# Fitting a minibinder to an AA1-like domain from Letharia

The site on this AA1-like domain-containing protein from Letharia posed a problem of mixed chemistry. Aromatic and aliphatic side chains lay among acids and amides on a surface of strands and loops, so a binder had to cover the greasy parts without stranding the polar ones.

Target sequence: MRLISPSLLASLALAAPYVSGQACSKHQSWNISELAIFTAAPGGESSDLIDFAVVDPLVDYHVNPSESWNYFCQRQLPAGNAGSLADPVDYYTCIGSPTQFKWDGVRLSLKEVVECGGNNVTATGTSKPVFATDCYATDANGADGEWCLATYDFNITITFT

Starting minibinder, 70 residues: MKKFRPHWYKTNETNLQKAKEAVLAAAKKLGLEPEVKEQPGVIRIRLSNGTKISLWLLEGKADILINTYD

Co-folded model of the target and the binder:
């Protein structure tokens, strides 16, 4: 009898139970909540800011058992409010996760690299238009400007590549 | 859906832990019990009345975002 080939042994070893698990299911979504956009008053010391919370099905931890989300994402313009909060090209890193987000002024996009079946894959997705239309002016003690809020949670369907 | 109200404050504090201690002291003066959770680059504090506070450094100074709920 010929010996079992080393390639068969290696194939069985490489087929070891690294399971992609639930993290790479095609039917997963990020859930976005508490999206808030601050528009700074002209000539003030504040700058524009976007902030939102994420429930991420691709991570297996929570920040706090009583919290309904895993991490949050935020971008603040530099002092003097130079540039635009809406950036249709660049991604920015979230806080408490290497996940990145992009806000183009209408739609929110997320990007995250995860491991599936021993390989890194990129999870991406873009929301439907987000309506942050519940607006109010800030009080005199806070940053001078206007908050506009999305008063609803929404999902971003994940595509793995 | 529960309505939330963000409030954003900029400070001149350059030490995030000192900013945390100031927030904790203020919460205690108001009779609110804080729960602290630290993540890379951010300190999150939940108060017993449901208020959520985030502290982080931007350009070397502590920013405070406070979410209150109606």
């Amino acid at each position: 009898m010929r010996l079992i080939s080393p390639s068969l042994l290696a194939s069985l070893a490489l087929a070891a139970p690294y399971v992609s698990g639930q993290a790479c299911s095609k039917h997963q979504s990020w859930n976005i909540s508490e999206l808030a956009i601050f528009t700074a008053a002209p000539g003030g010391e504040s700058s524009d800011l976007i902030d939102f919370a994420v429930v991420d099905p691709l991570v297996d931890y929570h920040v706090n058992p009583s919290e309904s989300w895993n991490y949050f994402c935020q971008r603040q313009l530099p002092a003097g409010n130079a540039g635009s909060l809406a950036d249709p090209v660049d991604y920015y890193t979230c806080i408490g996760s290497p996940t990145q987000f992009k806000w183009d002024g209408v739609r929110l996009s997320l990007k995250e690299v995860v491991e599936c079946g021993g390989n890194n894959v990129t999870a991406t997705g873009t929301s439907k238009p987000v309506f942050a239309t519940d607006c109010y002016a800030t009080d005199a003690n806070g940053a001078d400007g206007e908050w506009c809020l999305a008063t609803y949670d929404f999902n971003i369907t994940i595509t793995f590549t | 859906m529960k309505k939330f109200r963000p409030h954003w404050y900029k400070t001149n504090e350059t030490n995030l832990q000192k900013a945390k201690e100031a927030v904790l002291a203020a919460a205690k003066k108001l009779g609110l019990e804080p729960e602290v959770k630290e993540q890379p680059g951010v300190i999150r504090i939940r108060l017993s009345n449901g208020t959520k506070i985030s502290l982080w450094l931007l350009e070397g100074k502590a920013d405070i975002l406070i979410n209150t709920y109606d």

All structures and effects here were computed, not measured, and real binding may differ. Each trial mutated the reference, meaning the best design up to that point, and was compared with it.

## Trial 1: P to F at position 6

The binder's P6, in its first strand, lay against target Y136, W147 and L149 and made backbone hydrogen bonds to Y136 and W147. Changing it to F was predicted to weaken binding sharply, and no reliable pose emerged. Proline is compact and restrains the backbone, and phenylalanine probably supplied neither the fit nor the restraint.

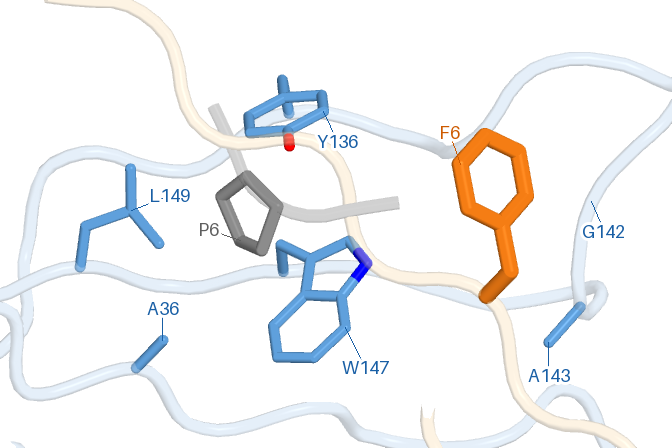
P to F at position 6, overlaid on the reference pose near target Y136, W147 and L149, with the old side chain gray, the new one orange and target residues blue. Here and below, any dashes link polar atoms that lie close in one sampled model; the text follows the consensus of the predictions, so the two can differ.

## Trial 2: L to D at position 65

In the binder's fifth strand, L65 rested on target W147. Aspartate here was predicted to destabilize the complex severely, leaving its arrangement uncertain. The likely cost was the loss of nonpolar cover for the indole ring, perhaps compounded by a negative charge near target D51.

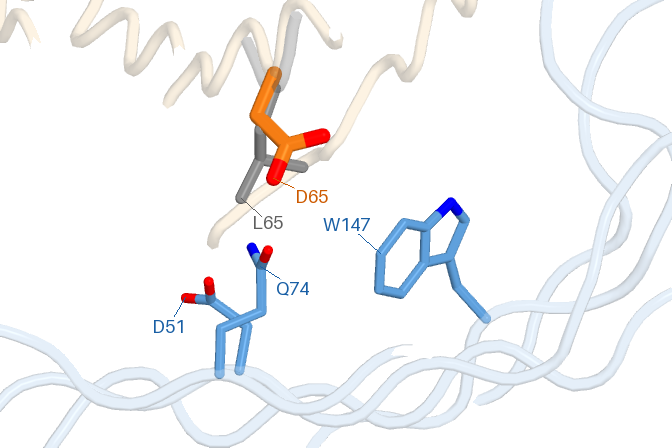
L to D at position 65, overlaid on the reference pose, with target D51, Q74 and W147.

## Trial 3: P to L at position 6 and W to F at position 8

Both mutations fell in the first strand, where binder P6 met target Y136, W147 and L149. Binder W8 contacted target F38, L49, Q76 and A143, and also shared a backbone hydrogen bond with A143. The pair was predicted to impair binding, and the variant could not be placed with confidence. A freer backbone or a smaller ring could each have been responsible.

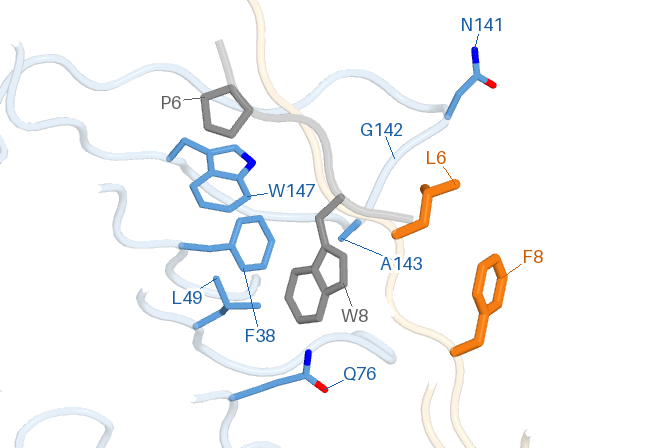
P to L at position 6 and W to F at position 8, overlaid on the reference pose near target F38, L49, A143 and W147.

## Trial 4: K to F at position 10 and S to I at position 54

Binder K10, in the first strand, only grazed target E45, S46 and Q76, while S54, in the fourth, sat against target F72. Together the mutations were predicted to weaken binding, with no dependable pose. Isoleucine may have crowded F72, or phenylalanine may have suited its polar neighbors poorly, but the effects could not be separated.

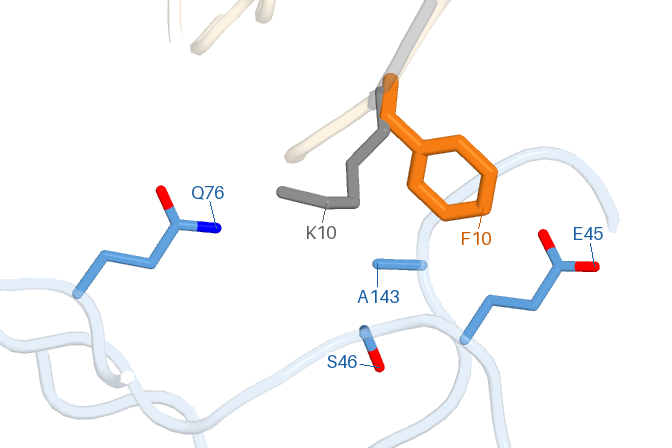
K to F at position 10, with target E45, S46, Q76 and A143.

## Trial 5: K to M at position 10 and V to M at position 42

This trial paired the lightly engaged binder K10 with V42, a third-strand residue touching target F72 and I95. Predicted binding was essentially unchanged, and the reference stayed. Binder M10 settled against target E45 and S46, and M42 kept valine's partners, while binder K3 lost its salt bridge to target D134. Flexible methionine apparently adapted to both sites, although a gain may have masked a loss.

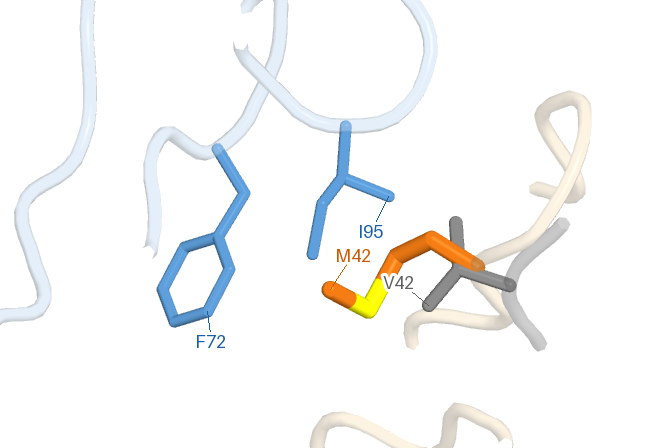
V to M at position 42, with target F72 and I95.

## Trial 6: Q to L at position 39

Binder Q39, in the second strand, lay against target G96. Leucine was predicted to strengthen binding greatly, and this variant became the reference.

L39 contacted target I95, and the pose shifted. Binder E35 and K37 reached target W69, with K37 also meeting N70. Binder P6 stopped packing on target Y136, and binder W8 drew away from target Q76. A nonpolar side chain probably suited I95 better than an amide had, though the repositioning may have supplied part of the gain.

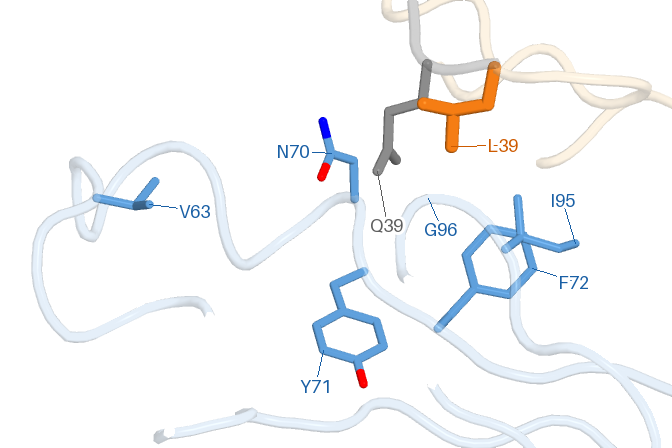
Q to L at position 39, with target N70, F72, I95 and G96.

## Trial 7: E to Y at position 59 and L to N at position 65

The binder's loop residue E59 formed a hydrogen bond to the backbone of target A79, and binder L65 now touched target D51 as well as W147. The double mutation was predicted to impair binding heavily and gave no trustworthy pose. Asparagine, like aspartate, may have been too polar to cover W147, but replacing E59 could also have contributed.

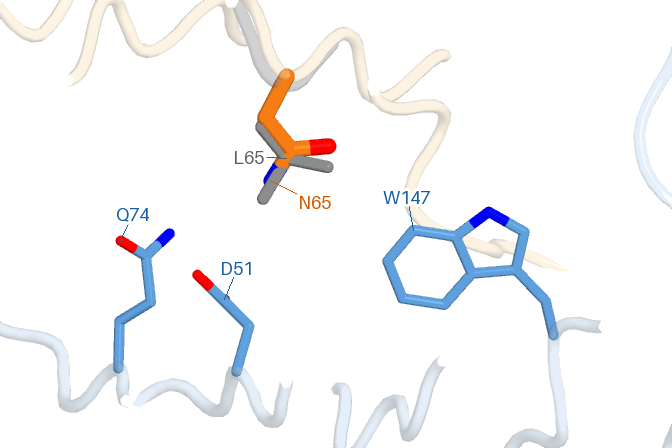
L to N at position 65, overlaid on the reference pose, with target D51, Q74 and W147.

## Trial 8: S to T at position 54 and L to S at position 58

In the binder's fourth strand, S54 now only brushed target F72, and L58 leaned on target Q76. These mutations were predicted to stabilize the complex substantially, and both entered the reference.

T54 packed against F72, and S58 formed a hydrogen bond to Q76. Binder W8 regained its contact with Q76 as binder W56 stopped packing there. Threonine's methyl group plausibly filled a small gap by the ring, while serine gave the amide a polar partner. Neither was tested alone, so the credit belonged to the pair.

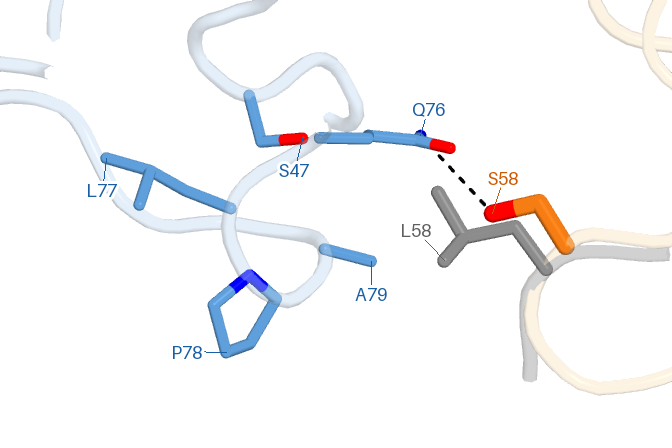
L to S at position 58, with target S47, Q76, P78 and A79.

## Trial 9: V to L at position 42

Binder V42 still sat against target F72 and I95. Leucine, just one carbon larger, was predicted to weaken binding drastically, and no credible pose was found. Since methionine had been tolerated in an earlier double mutant, size alone seemed an unlikely cause. Leucine's forked end may have fitted poorly, or the shifted pose may have left less room.

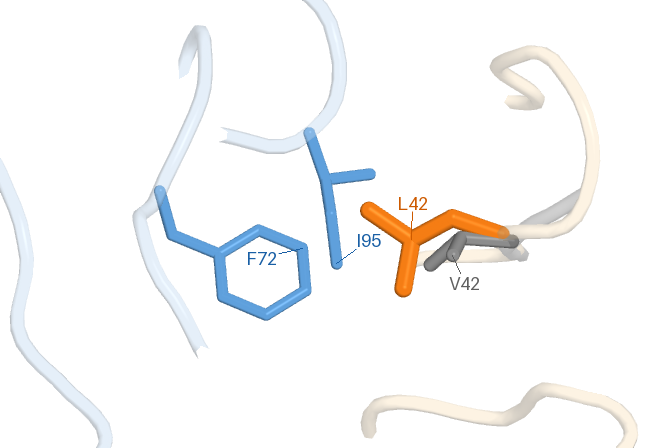
V to L at position 42, overlaid on the reference pose, with target F72 and I95.

## Trial 10: E to Q at position 35

From the second strand, binder E35 rested on target W69. Glutamine left predicted binding about the same and was not adopted. Q35 touched the ring only lightly, suggesting that neither the charge nor close packing mattered much here.

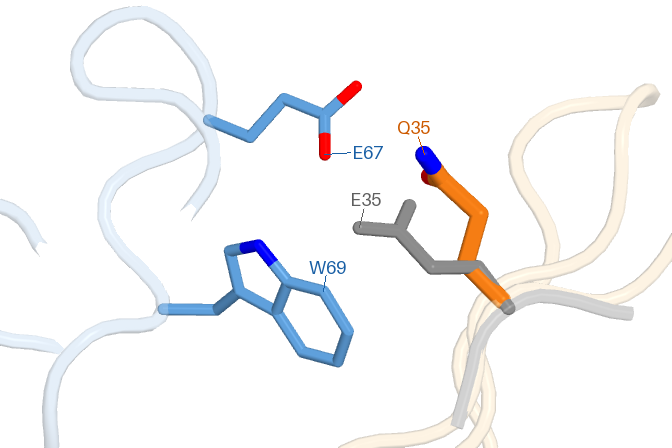
E to Q at position 35, with target E67 and W69.

## Trial 11: W to E at position 8

Binder W8 now contacted target F38, S47, L49, Q76, A143 and W147, and retained its backbone bond to A143. A large destabilization of the complex was predicted for glutamate, with the pose unresolved. The mutation presumably vacated a largely nonpolar hollow and put a charge where water could not easily reach it.

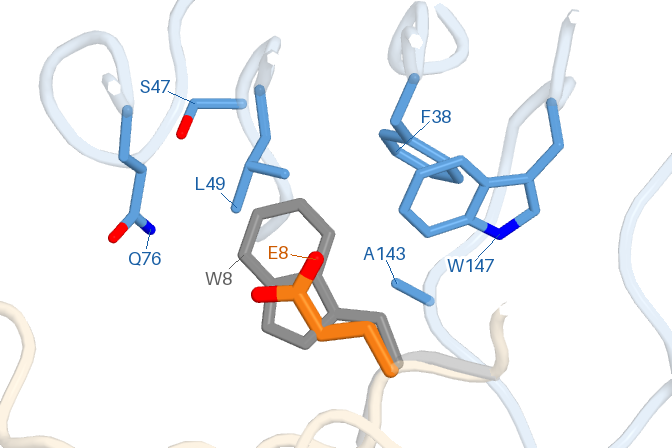
W to E at position 8, overlaid on the reference pose, with target F38, L49, Q76, A143 and W147.

## Trial 12: Y to R at position 69

Binder Y69, in the fifth strand, packed against target E34 and donated a hydrogen bond to it. Arginine made no appreciable difference to predicted binding, so tyrosine stayed. R69 formed a salt bridge with E34 and binder N67 gained a hydrogen bond to the same acid, while binder F4 lost contact with target A36. One workable arrangement seemed to have replaced another.

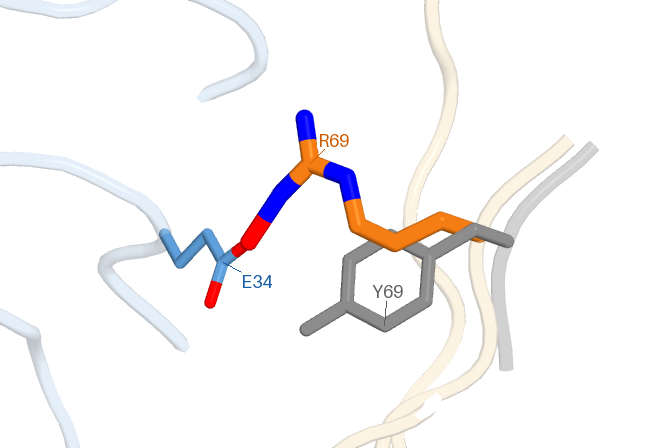
Y to R at position 69, with target E34.

## Trial 13: P to W at position 6

In this reference, binder P6 lay on target W147 and L149, with a backbone hydrogen bond to Y136. Tryptophan was predicted to impair binding severely.

W6 did find a place, contacting target A36, D51 and W147 and making backbone bonds to Y136 and W147, and binder N67 gained a hydrogen bond to target E34. However, binder F4 lost target A36 and binder L65 lost target D51. The large ring seemed to have displaced its neighbors while giving up proline's rigidity.

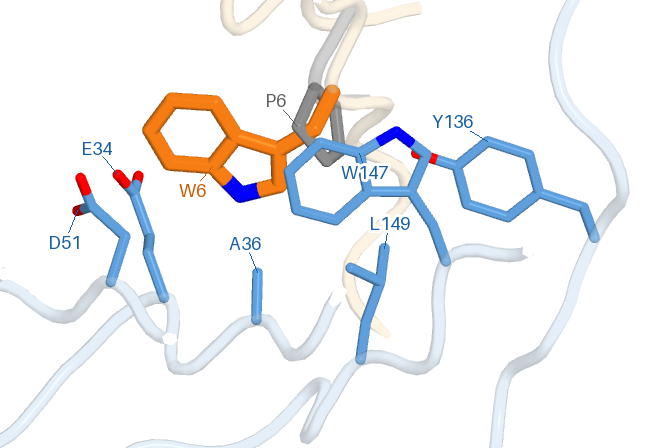
P to W at position 6, with target A36, D51, Y136, W147 and L149.

## Trial 14: P to A at position 6 and Y to D at position 9

Binder P6 adjoined target Y136, W147 and L149, and Y9, on the same strand, covered target loop residues N141 and G142. The combination was predicted to weaken binding greatly and yielded no convincing pose. Alanine could hardly have crowded the site, so lost rigidity or packing was more plausible. Aspartate may also have been at fault, removing a ring and adding charge near target D139.

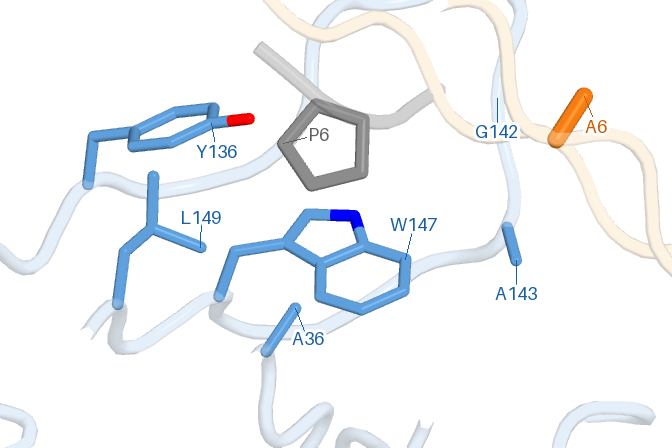
P to A at position 6, overlaid on the reference pose near target Y136, W147 and L149.

## Trial 15: M to T at position 1 and A to E at position 25

The binder's terminal M1 made only glancing contact with target T151 and D153, and A25, in the binder's helix, had no lasting target contact. The pair was predicted to improve binding, and both mutations were carried forward. Neither T1 nor E25 engaged the target steadily, so the contacts did not explain the gain.

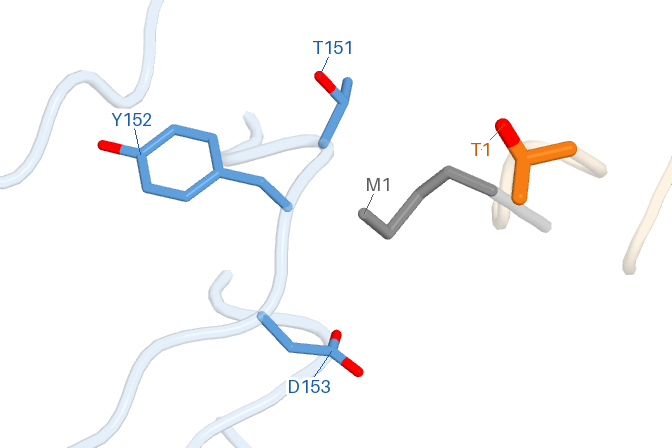
M to T at position 1, with target T151, Y152 and D153.

## Trial 16: V to M at position 42 and T to Y at position 54

Binder V42 and T54 both touched target F72, and V42 also met I95. Mutating them together was predicted to destabilize the complex badly, and no firm pose resulted. The earlier tolerance of methionine cast suspicion on the bulky tyrosine. However, the reference had changed since then, and enlarging both residues may have crowded F72.

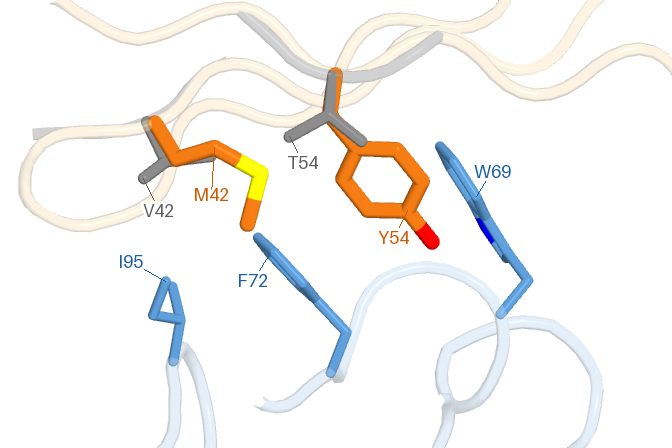
V to M at position 42 and T to Y at position 54, overlaid on the reference pose, with target W69, F72 and I95.

## The final design and what the target favored

The best design came from trial 15 and carried M to T at position 1, A to E at position 25, Q to L at position 39, S to T at position 54 and L to S at position 58. It was predicted to bind far more strongly than the starting design, with a confidently modelled interface.

Final sequence: TKKFRPHWYKTNETNLQKAKEAVLEAAKKLGLEPEVKELPGVIRIRLSNGTKITLWLSEGKADILINTYD

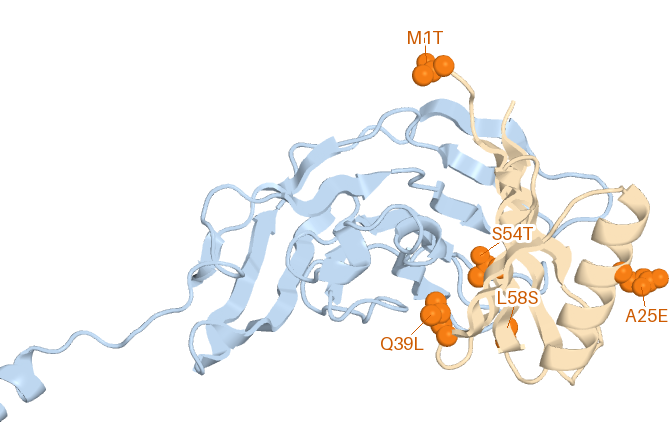
The whole final complex, with the target pale blue, the binder pale orange and side chains that differ from the start as orange spheres.

Around target W147, the predictions favored proline at binder position 6, tryptophan at 8 reaching toward target F38 and L49, and leucine at 65. Around target F72 and I95, they favored nonpolar leucine at binder position 39 and compact valine at 42. Threonine at 54 beside target F72 and a small hydrogen-bonding serine at 58 beside target Q76 were supported as a pair.

Polar and mixed contacts surrounded these patches. Binder K3, K37 and K52 formed salt bridges with target D134, E67 and E34, respectively, and binder R44 lay across target W69, N70 and F72, though none of these binder residues was mutated. Binder position 35 tolerated an acid or an amide, and position 69 tolerated tyrosine or arginine facing target E34.

The predictions argued against replacing binder P6, putting acids at positions 8 or 65, or using leucine at 42. Less certainly, they disfavored side chains larger than threonine at 54. Overall, they favored closely fitted nonpolar groups on the target's greasy patches, with hydrogen-bonding partners for the amides and acids beside them.